The target, a cold-shock DNA-binding domain protein from Desulfobacterales: MEGRIKWYNEKKKYGFITTEEHGDIFLYHKNIKEFGHFGFQEDDLVSFDLKTTPQGKQAMNVRPVKAY

The starting binder, a nanobody (VHH): QVQLVETGGGLVQAGGSLRLSCAASGNISSIDIMGWFRQAPGKQRELVAAIADGRYTIYADSVKGRFTISRDNTKGSVYLQMNSLKPEDTAVYYCAAAEVTDEEFGWDYWGRGTQVTVSS

This is the structural model for those sequences.
Amino acid sequence: MEGRIKWYNEKKKYGFITTEEHGDIFLYHKNIKEFGHFGFQEDDLVSFDLKTTPQGKQAMNVRPVKAY
Amino acid sequence: QVQLVETGGGLVQAGGSLRLSCAASGNISSIDIMGWFRQAPGKQRELVAAIADGRYTIYADSVKGRFTISRDNTKGSVYLQMNSLKPEDTAVYYCAAAEVTDEEFGWDYWGRGTQVTVSS
């Protein structure tokens, strides 16, 4: 599925992805497969797998999406 | 070491409001995320709302538009304003805090919980 980076704190290595259907989803650095060219910036489009846990929704296998 | 103490629970009629408070004490400078979980009888504990970096919020779909999480930046206290309460909001509400490290994410600290009961 796809979402947009709401924010990512490079020093703390976590952030959130915003989506239309699932709201804000936690982004943890160990679940990132590939960063964008300049890391992650607000509003960057990413693809990921949604994982639902008792502790909340997490984004897995996060990658930047490149449009042609 | 961080200690969390919840207050503000109680009995309220459907459509009513409650405000939960969570006082944090101890070495709170290492806390990245604070939030509220709830657990109804026979159900798994679920995240209700969280606030990160003192400003970024997330909410469970079931509470969006009705609940508001906020944080006192100077004290490390966290609040949950619960409006338009429904019987399905009945649960024990737990305050929780997390340190996010290079190694892992996890909710490291938990309060004892406060009962919220919403009657129809």

The site lay mostly on the target's β-strands, which carry the aromatic residues W7, Y14, F16, F26 and Y28 alongside charged ones such as K13 and D24. Around them were a short helical stretch at H29 and K30 and several loops, including the one through P54, Q55 and G56. Residues are numbered sequentially along each chain, not by an antibody scheme.

Every structure and binding outcome here was computed, and none has been checked by experiment. Each design was compared with the parent sequence, meaning the best one up to that point. The first parent was the starting nanobody, which could not be placed on the target with any confidence.

The first design, Y59F in the nanobody's CDR2, appeared to have no effect on predicted binding. The substitution removed a hydroxyl group and kept the aromatic ring. Neither version settled into a reliable position on the target, so there were no contacts to compare, and the parent sequence stayed as it was.

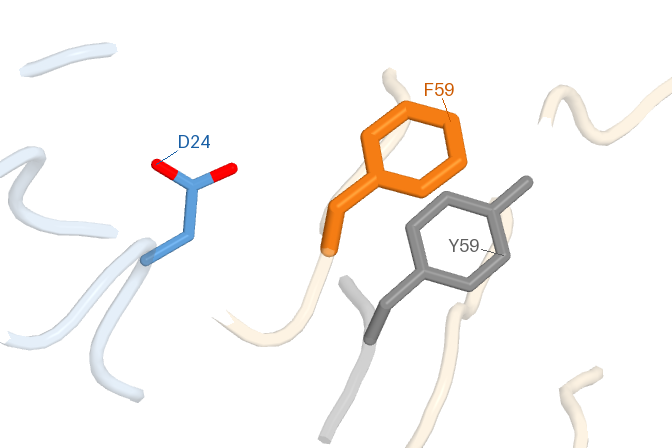
Y59F near target D24, with the old side chain in gray, the new one in orange and the target's residues in blue. Throughout, dashed lines are the polar contacts of just the one model drawn; the text goes by what most predictions agree on, which may be fewer bonds.

The W107F variant, altered in CDR3, was predicted to bind the target better. Where the tryptophan version had no dependable placement, this one docked, with a backbone hydrogen bond from F107 to target Q55. A backbone bond does not explain a side-chain preference, but the smaller ring may have let the loop fit against the target. W107F was carried forward.

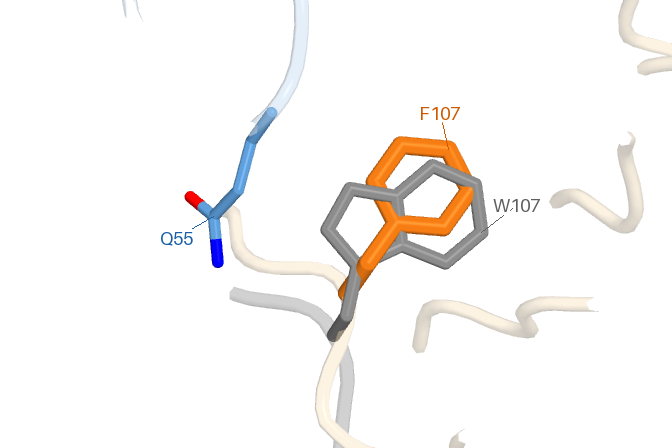
W107F with target Q55.

In the variant combining Y59H in CDR2 with F107L in CDR3, predicted recognition of the target was poorer. In the parent, Y59 had only grazed target D24, while F107 made its backbone bond to Q55. With a more polar ring at 59 and no ring at 107, the complex was no longer well defined. Either substitution could have been responsible, and both were dropped.

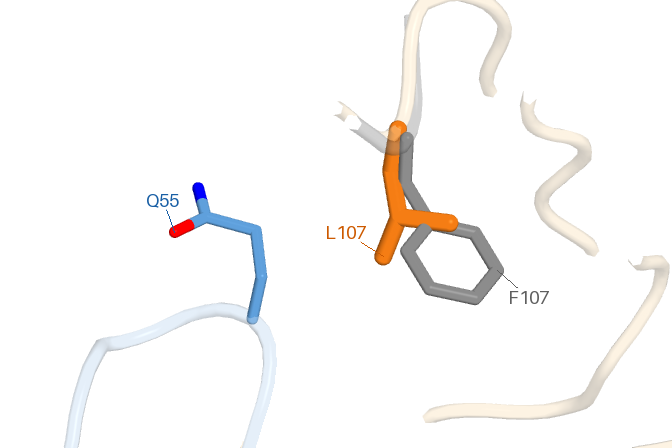
F107L, one of this design's two substitutions, with target Q55.

D102E, in CDR3, appeared to leave predicted binding about the same. Aspartate had formed a salt bridge with target K13 and backbone hydrogen bonds to target Y28 and H29, and glutamate kept all of these. The flexible lysine could presumably reach a carboxylate on either length of side chain. With nothing gained, the parent kept D102.

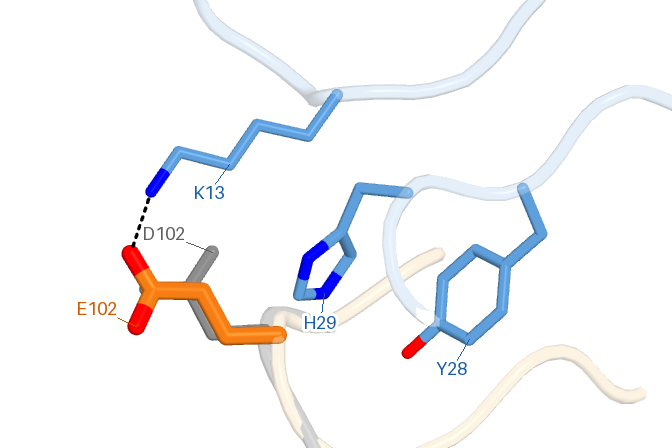
D102E with target K13, Y28 and H29.

The I58L variant, changed in CDR2, bound the target better in the prediction. Isoleucine had rested against target F16 and D24, and leucine reached I25 and F26 as well. Leucine branches farther from the backbone, which may have suited this largely hydrophobic patch.

The surroundings shifted too. Binder Y59 formed a backbone-to-backbone hydrogen bond with target D24, and in the framework, L47 met target G56 and K64 hydrogen-bonded to target T18. Binder D32 lost its packing against target K12. I58L joined W107F in the parent sequence.

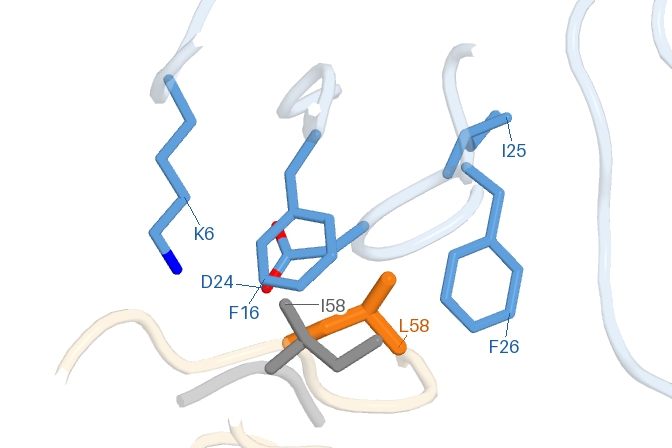
I58L with target F16, D24, I25 and F26.

In the D102H variant, modelled recognition of the target was far poorer. The parent's aspartate had held target K13 in a salt bridge and made backbone bonds to Y28 and H29, whereas with histidine the nanobody had no trustworthy placement. Since glutamate had been tolerated here, the likely requirement was a negative charge facing the lysine, which histidine cannot supply. D102 stayed.

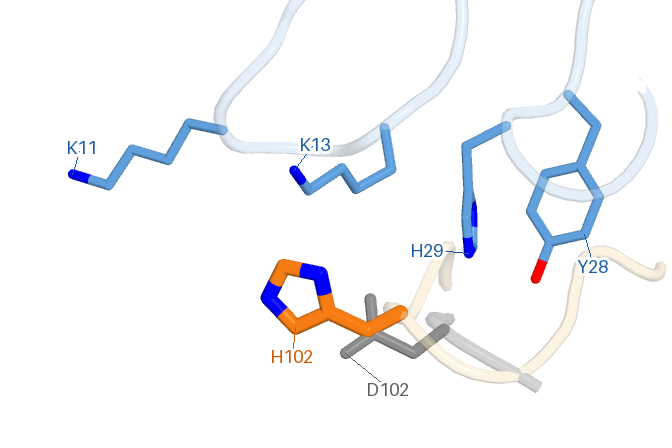
D102H with target K11, K13, Y28 and H29.

Y56F in CDR2, together with F107L in CDR3, appeared to impair predicted binding severely. Y56 had lain against target W7 and F16. By this stage F107 was nestled against target F26 and Q55, in addition to its backbone bond to Q55. The double variant could not be docked convincingly and was discarded. F107L had now featured in two setbacks, but never alone, so its share of the blame remained uncertain.

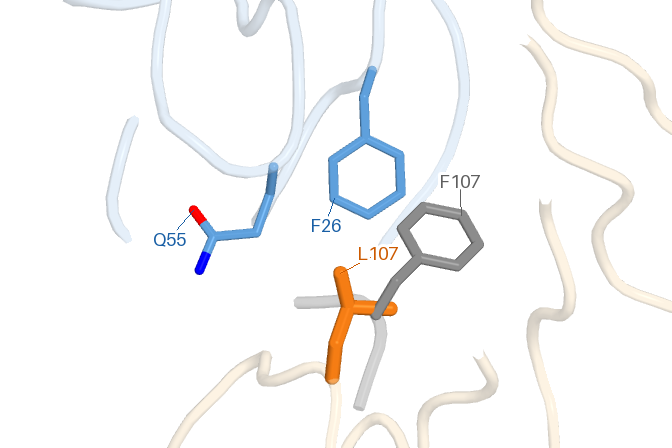
F107L, made here alongside Y56F, with target F26 and Q55.

The F107M variant was predicted to bind the target much worse. The parent's contacts with target F26 and Q55 gave way to an uncertain complex, and this time position 107 alone was responsible. Methionine is hydrophobic and of similar bulk, but it is flexible and has no flat face. That suggested the spot beside F26 needed the shape of a ring, so F107 was retained.

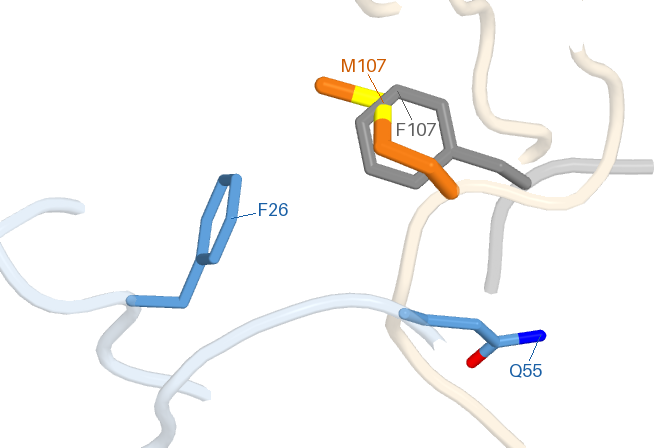
F107M with target F26 and Q55.

In the variant carrying Y56R and Y59F, both in CDR2, computed recognition of the target was far better. Y56 had touched target W7 and F16, while R56 lay against W7 alone. F59 made the same backbone hydrogen bonds to target D24 as Y59 had.

These contacts do not account for so large a gain. Arginine can stack its charged end on a tryptophan ring, which is one possible contribution. Y59F had been neutral earlier, but in a nanobody without a settled position, so that result could not assign the credit to Y56R. Both substitutions entered the parent sequence.

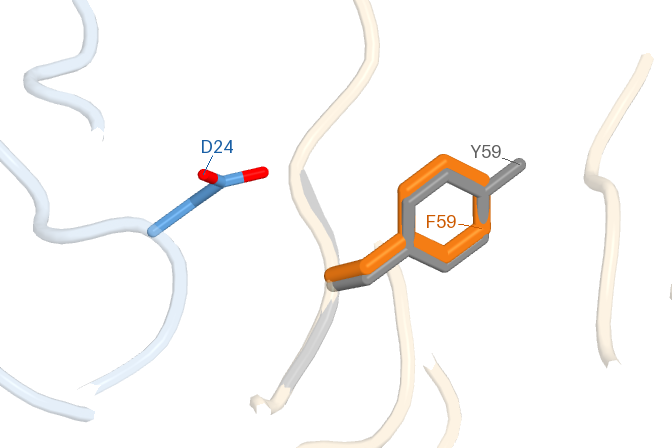
Y59F, made here alongside Y56R, with target D24.

D32E in CDR1, paired with F105D in CDR3, appeared to weaken predicted binding greatly. D32 had formed a salt bridge with target K12 and met target Y14 through both packing and a backbone hydrogen bond. F105 had leaned on target F26 and Y28. No credible complex emerged for the variant. Putting a carboxylate against those rings was plausibly costly, though the longer acid at 32 may also have mattered. Neither was kept.

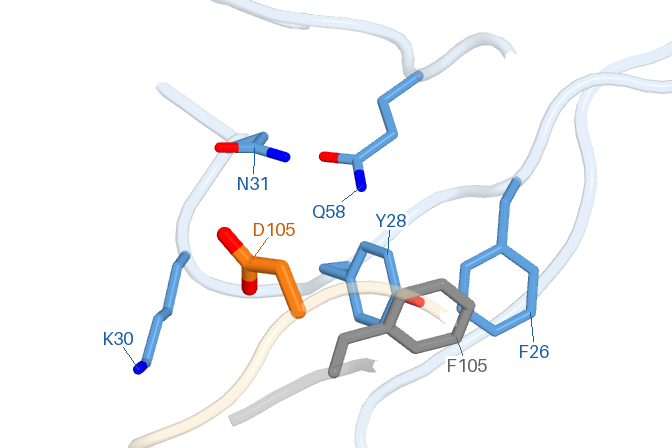
F105D, made here alongside D32E, with target F26, Y28 and K30.

The T101F variant, altered in CDR3, was expected to bind the target worse. Threonine had made a backbone hydrogen bond to target Y28, whereas phenylalanine found no lasting contact. Binder V100 also came away from target Y28, D32 lost its packing on target Y14, and D102 gave up its salt bridge with target K13.

Binder E103 took over the pairing with K13 and hydrogen-bonded to target H29, but this evidently did not compensate. The bulky ring seemed to have rearranged the loop without finding a partner of its own, and T101 remained.

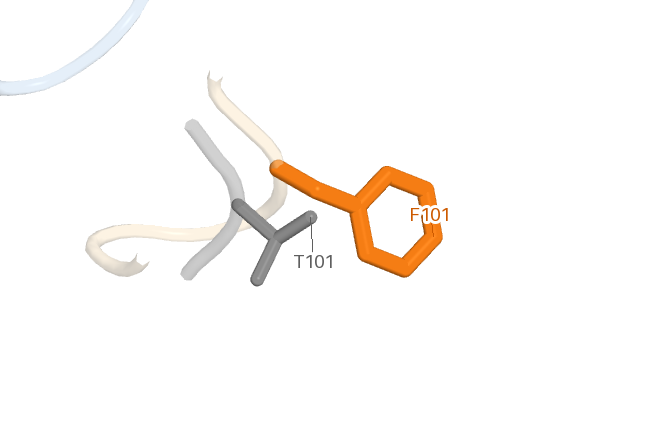
T101F, with no target residue close enough to be drawn.

In the F59P variant, predicted recognition of the target was much poorer. F59 had been tied to target D24 through its backbone, and with proline the nanobody's position became unreliable. Proline has no amide hydrogen to donate and restricts backbone shape, so it probably broke a pairing that tyrosine and phenylalanine had both supported. The parent kept F59.

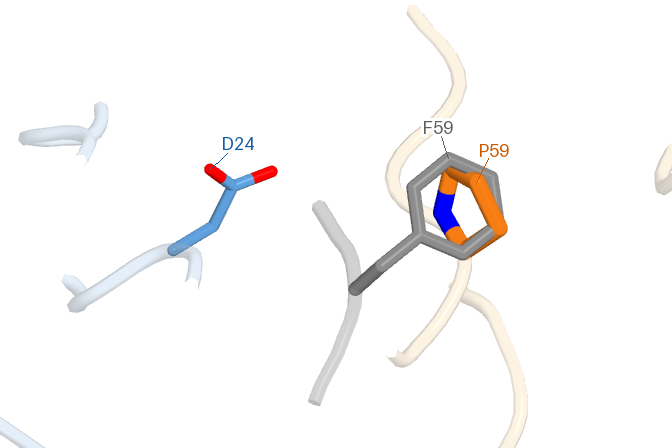
F59P with target D24.

F107Y appeared to impair modelled binding sharply. Phenylalanine had fitted against target F26 and Q55 and made a backbone bond to Q55, but adding just a hydroxyl left the complex unresolved. A ring was therefore not enough. Taken with the tryptophan and methionine results, this pointed to a snug space suited to a compact, nonpolar aromatic group. F107 stayed.

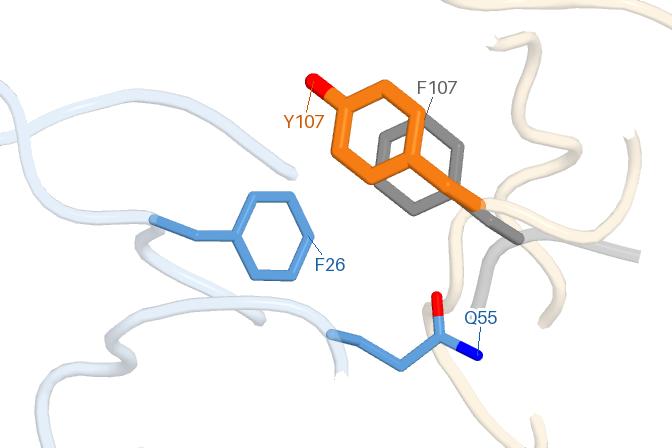
F107Y with target F26 and Q55.

The L58Y variant bound the target far worse in the prediction. In this parent, leucine sat against target F16, D24 and F26, while the tyrosine version had no convincing fit. A position that had distinguished leucine from isoleucine probably had little room for a long, rigid ring with a polar tip. L58 was retained.

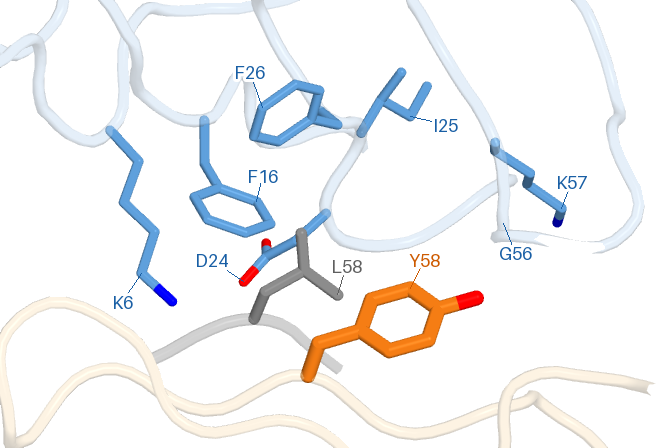
L58Y with target F16, D24, I25 and F26.

In the F105S variant, computed recognition of the target was far poorer. The nanobody still docked, and serine still touched target F26 and Y28, as phenylalanine had. Elsewhere, binder I33 reached target F16, R45 hydrogen-bonded to the backbone of target P54, and D53 bonded to target Y14. Meanwhile, binder L47 lost target F26 and G56, and A52 lost Y14.

Touching the same neighbours did not mean covering them equally well. Serine offers much less surface than a phenyl ring, and the interface seemed to shift in response. This also fitted the earlier suspicion about F105D. The parent kept F105.

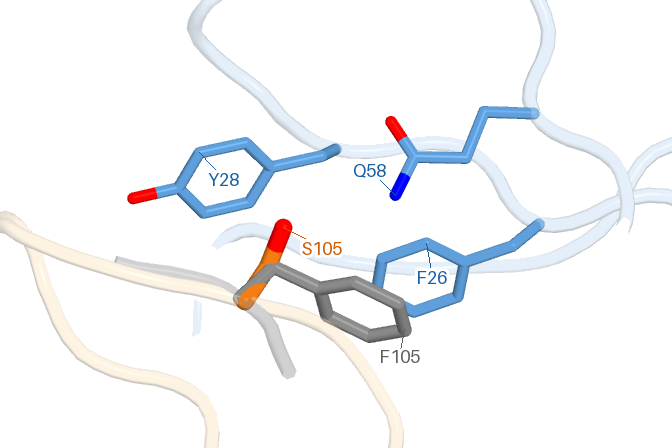
F105S with target F26, Y28 and Q58.

I33N, in CDR1, appeared to reduce predicted binding drastically. Isoleucine had been in contact with target Y14, and the asparagine variant could not be positioned with confidence. Swapping a hydrocarbon for a polar amide likely removed useful hydrophobic cover from that ring. The substitution was not adopted.

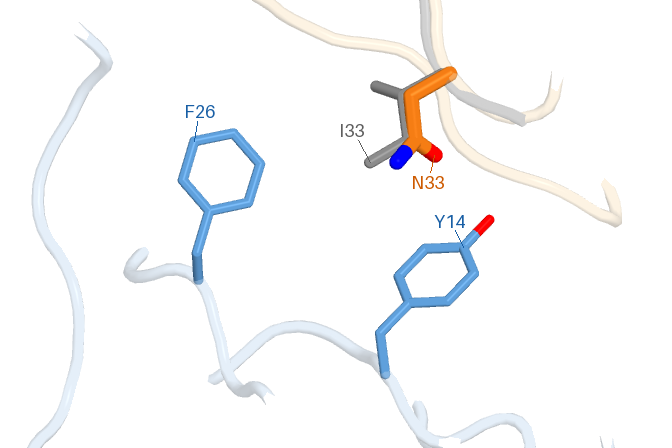
I33N, laid onto the parent's pose, with target Y14 and F26.

The best design overall was the one that introduced Y56R and Y59F on top of W107F and I58L. It was predicted to bind far better than the starting nanobody, although its modelled interface was only moderately confident.

Its sequence: QVQLVETGGGLVQAGGSLRLSCAASGNISSIDIMGWFRQAPGKQRELVAAIADGRRTLFADSVKGRFTISRDNTKGSVYLQMNSLKPEDTAVYYCAAAEVTDEEFGFDYWGRGTQVTVSS

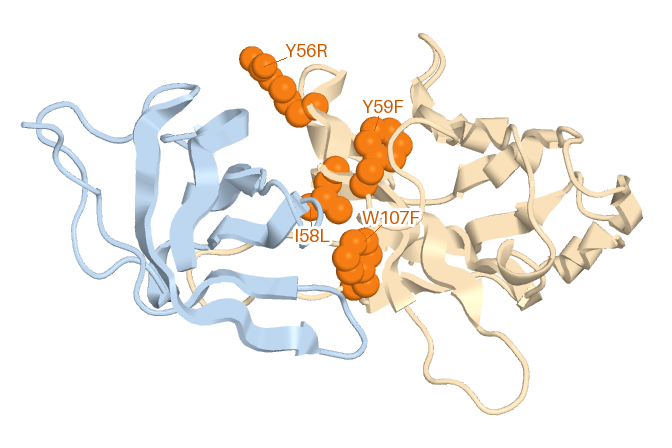
The whole final complex, with the target in pale blue, the binder in pale orange and the side chains that differ from the start as orange spheres.

For this target, the predictions favored well-fitted hydrophobic side chains over the aromatic face. In the binder, that meant leucine at 58 against target F16 and F26, phenylalanine at 105 against F26 and Y28, phenylalanine at 107 against F26 and Q55, and isoleucine at 33 against Y14. Arginine at 56, beside target W7, was favored in combination with phenylalanine at 59.

Polar contacts completed the modelled interface. Binder position 102 needed an acid, either aspartate or glutamate, facing target K13, and D32 paired with target K12, though it was never varied alone. Position 59 needed a backbone able to hydrogen-bond with target D24, while the CDR3 stretch from 101 to 104 made backbone bonds to target Y28.

The predictions argued against tryptophan, tyrosine or methionine at binder position 107, tyrosine at 58, and small polar residues at 33 or 105. They also disfavored histidine at 102, proline at 59 and a bulky ring at 101.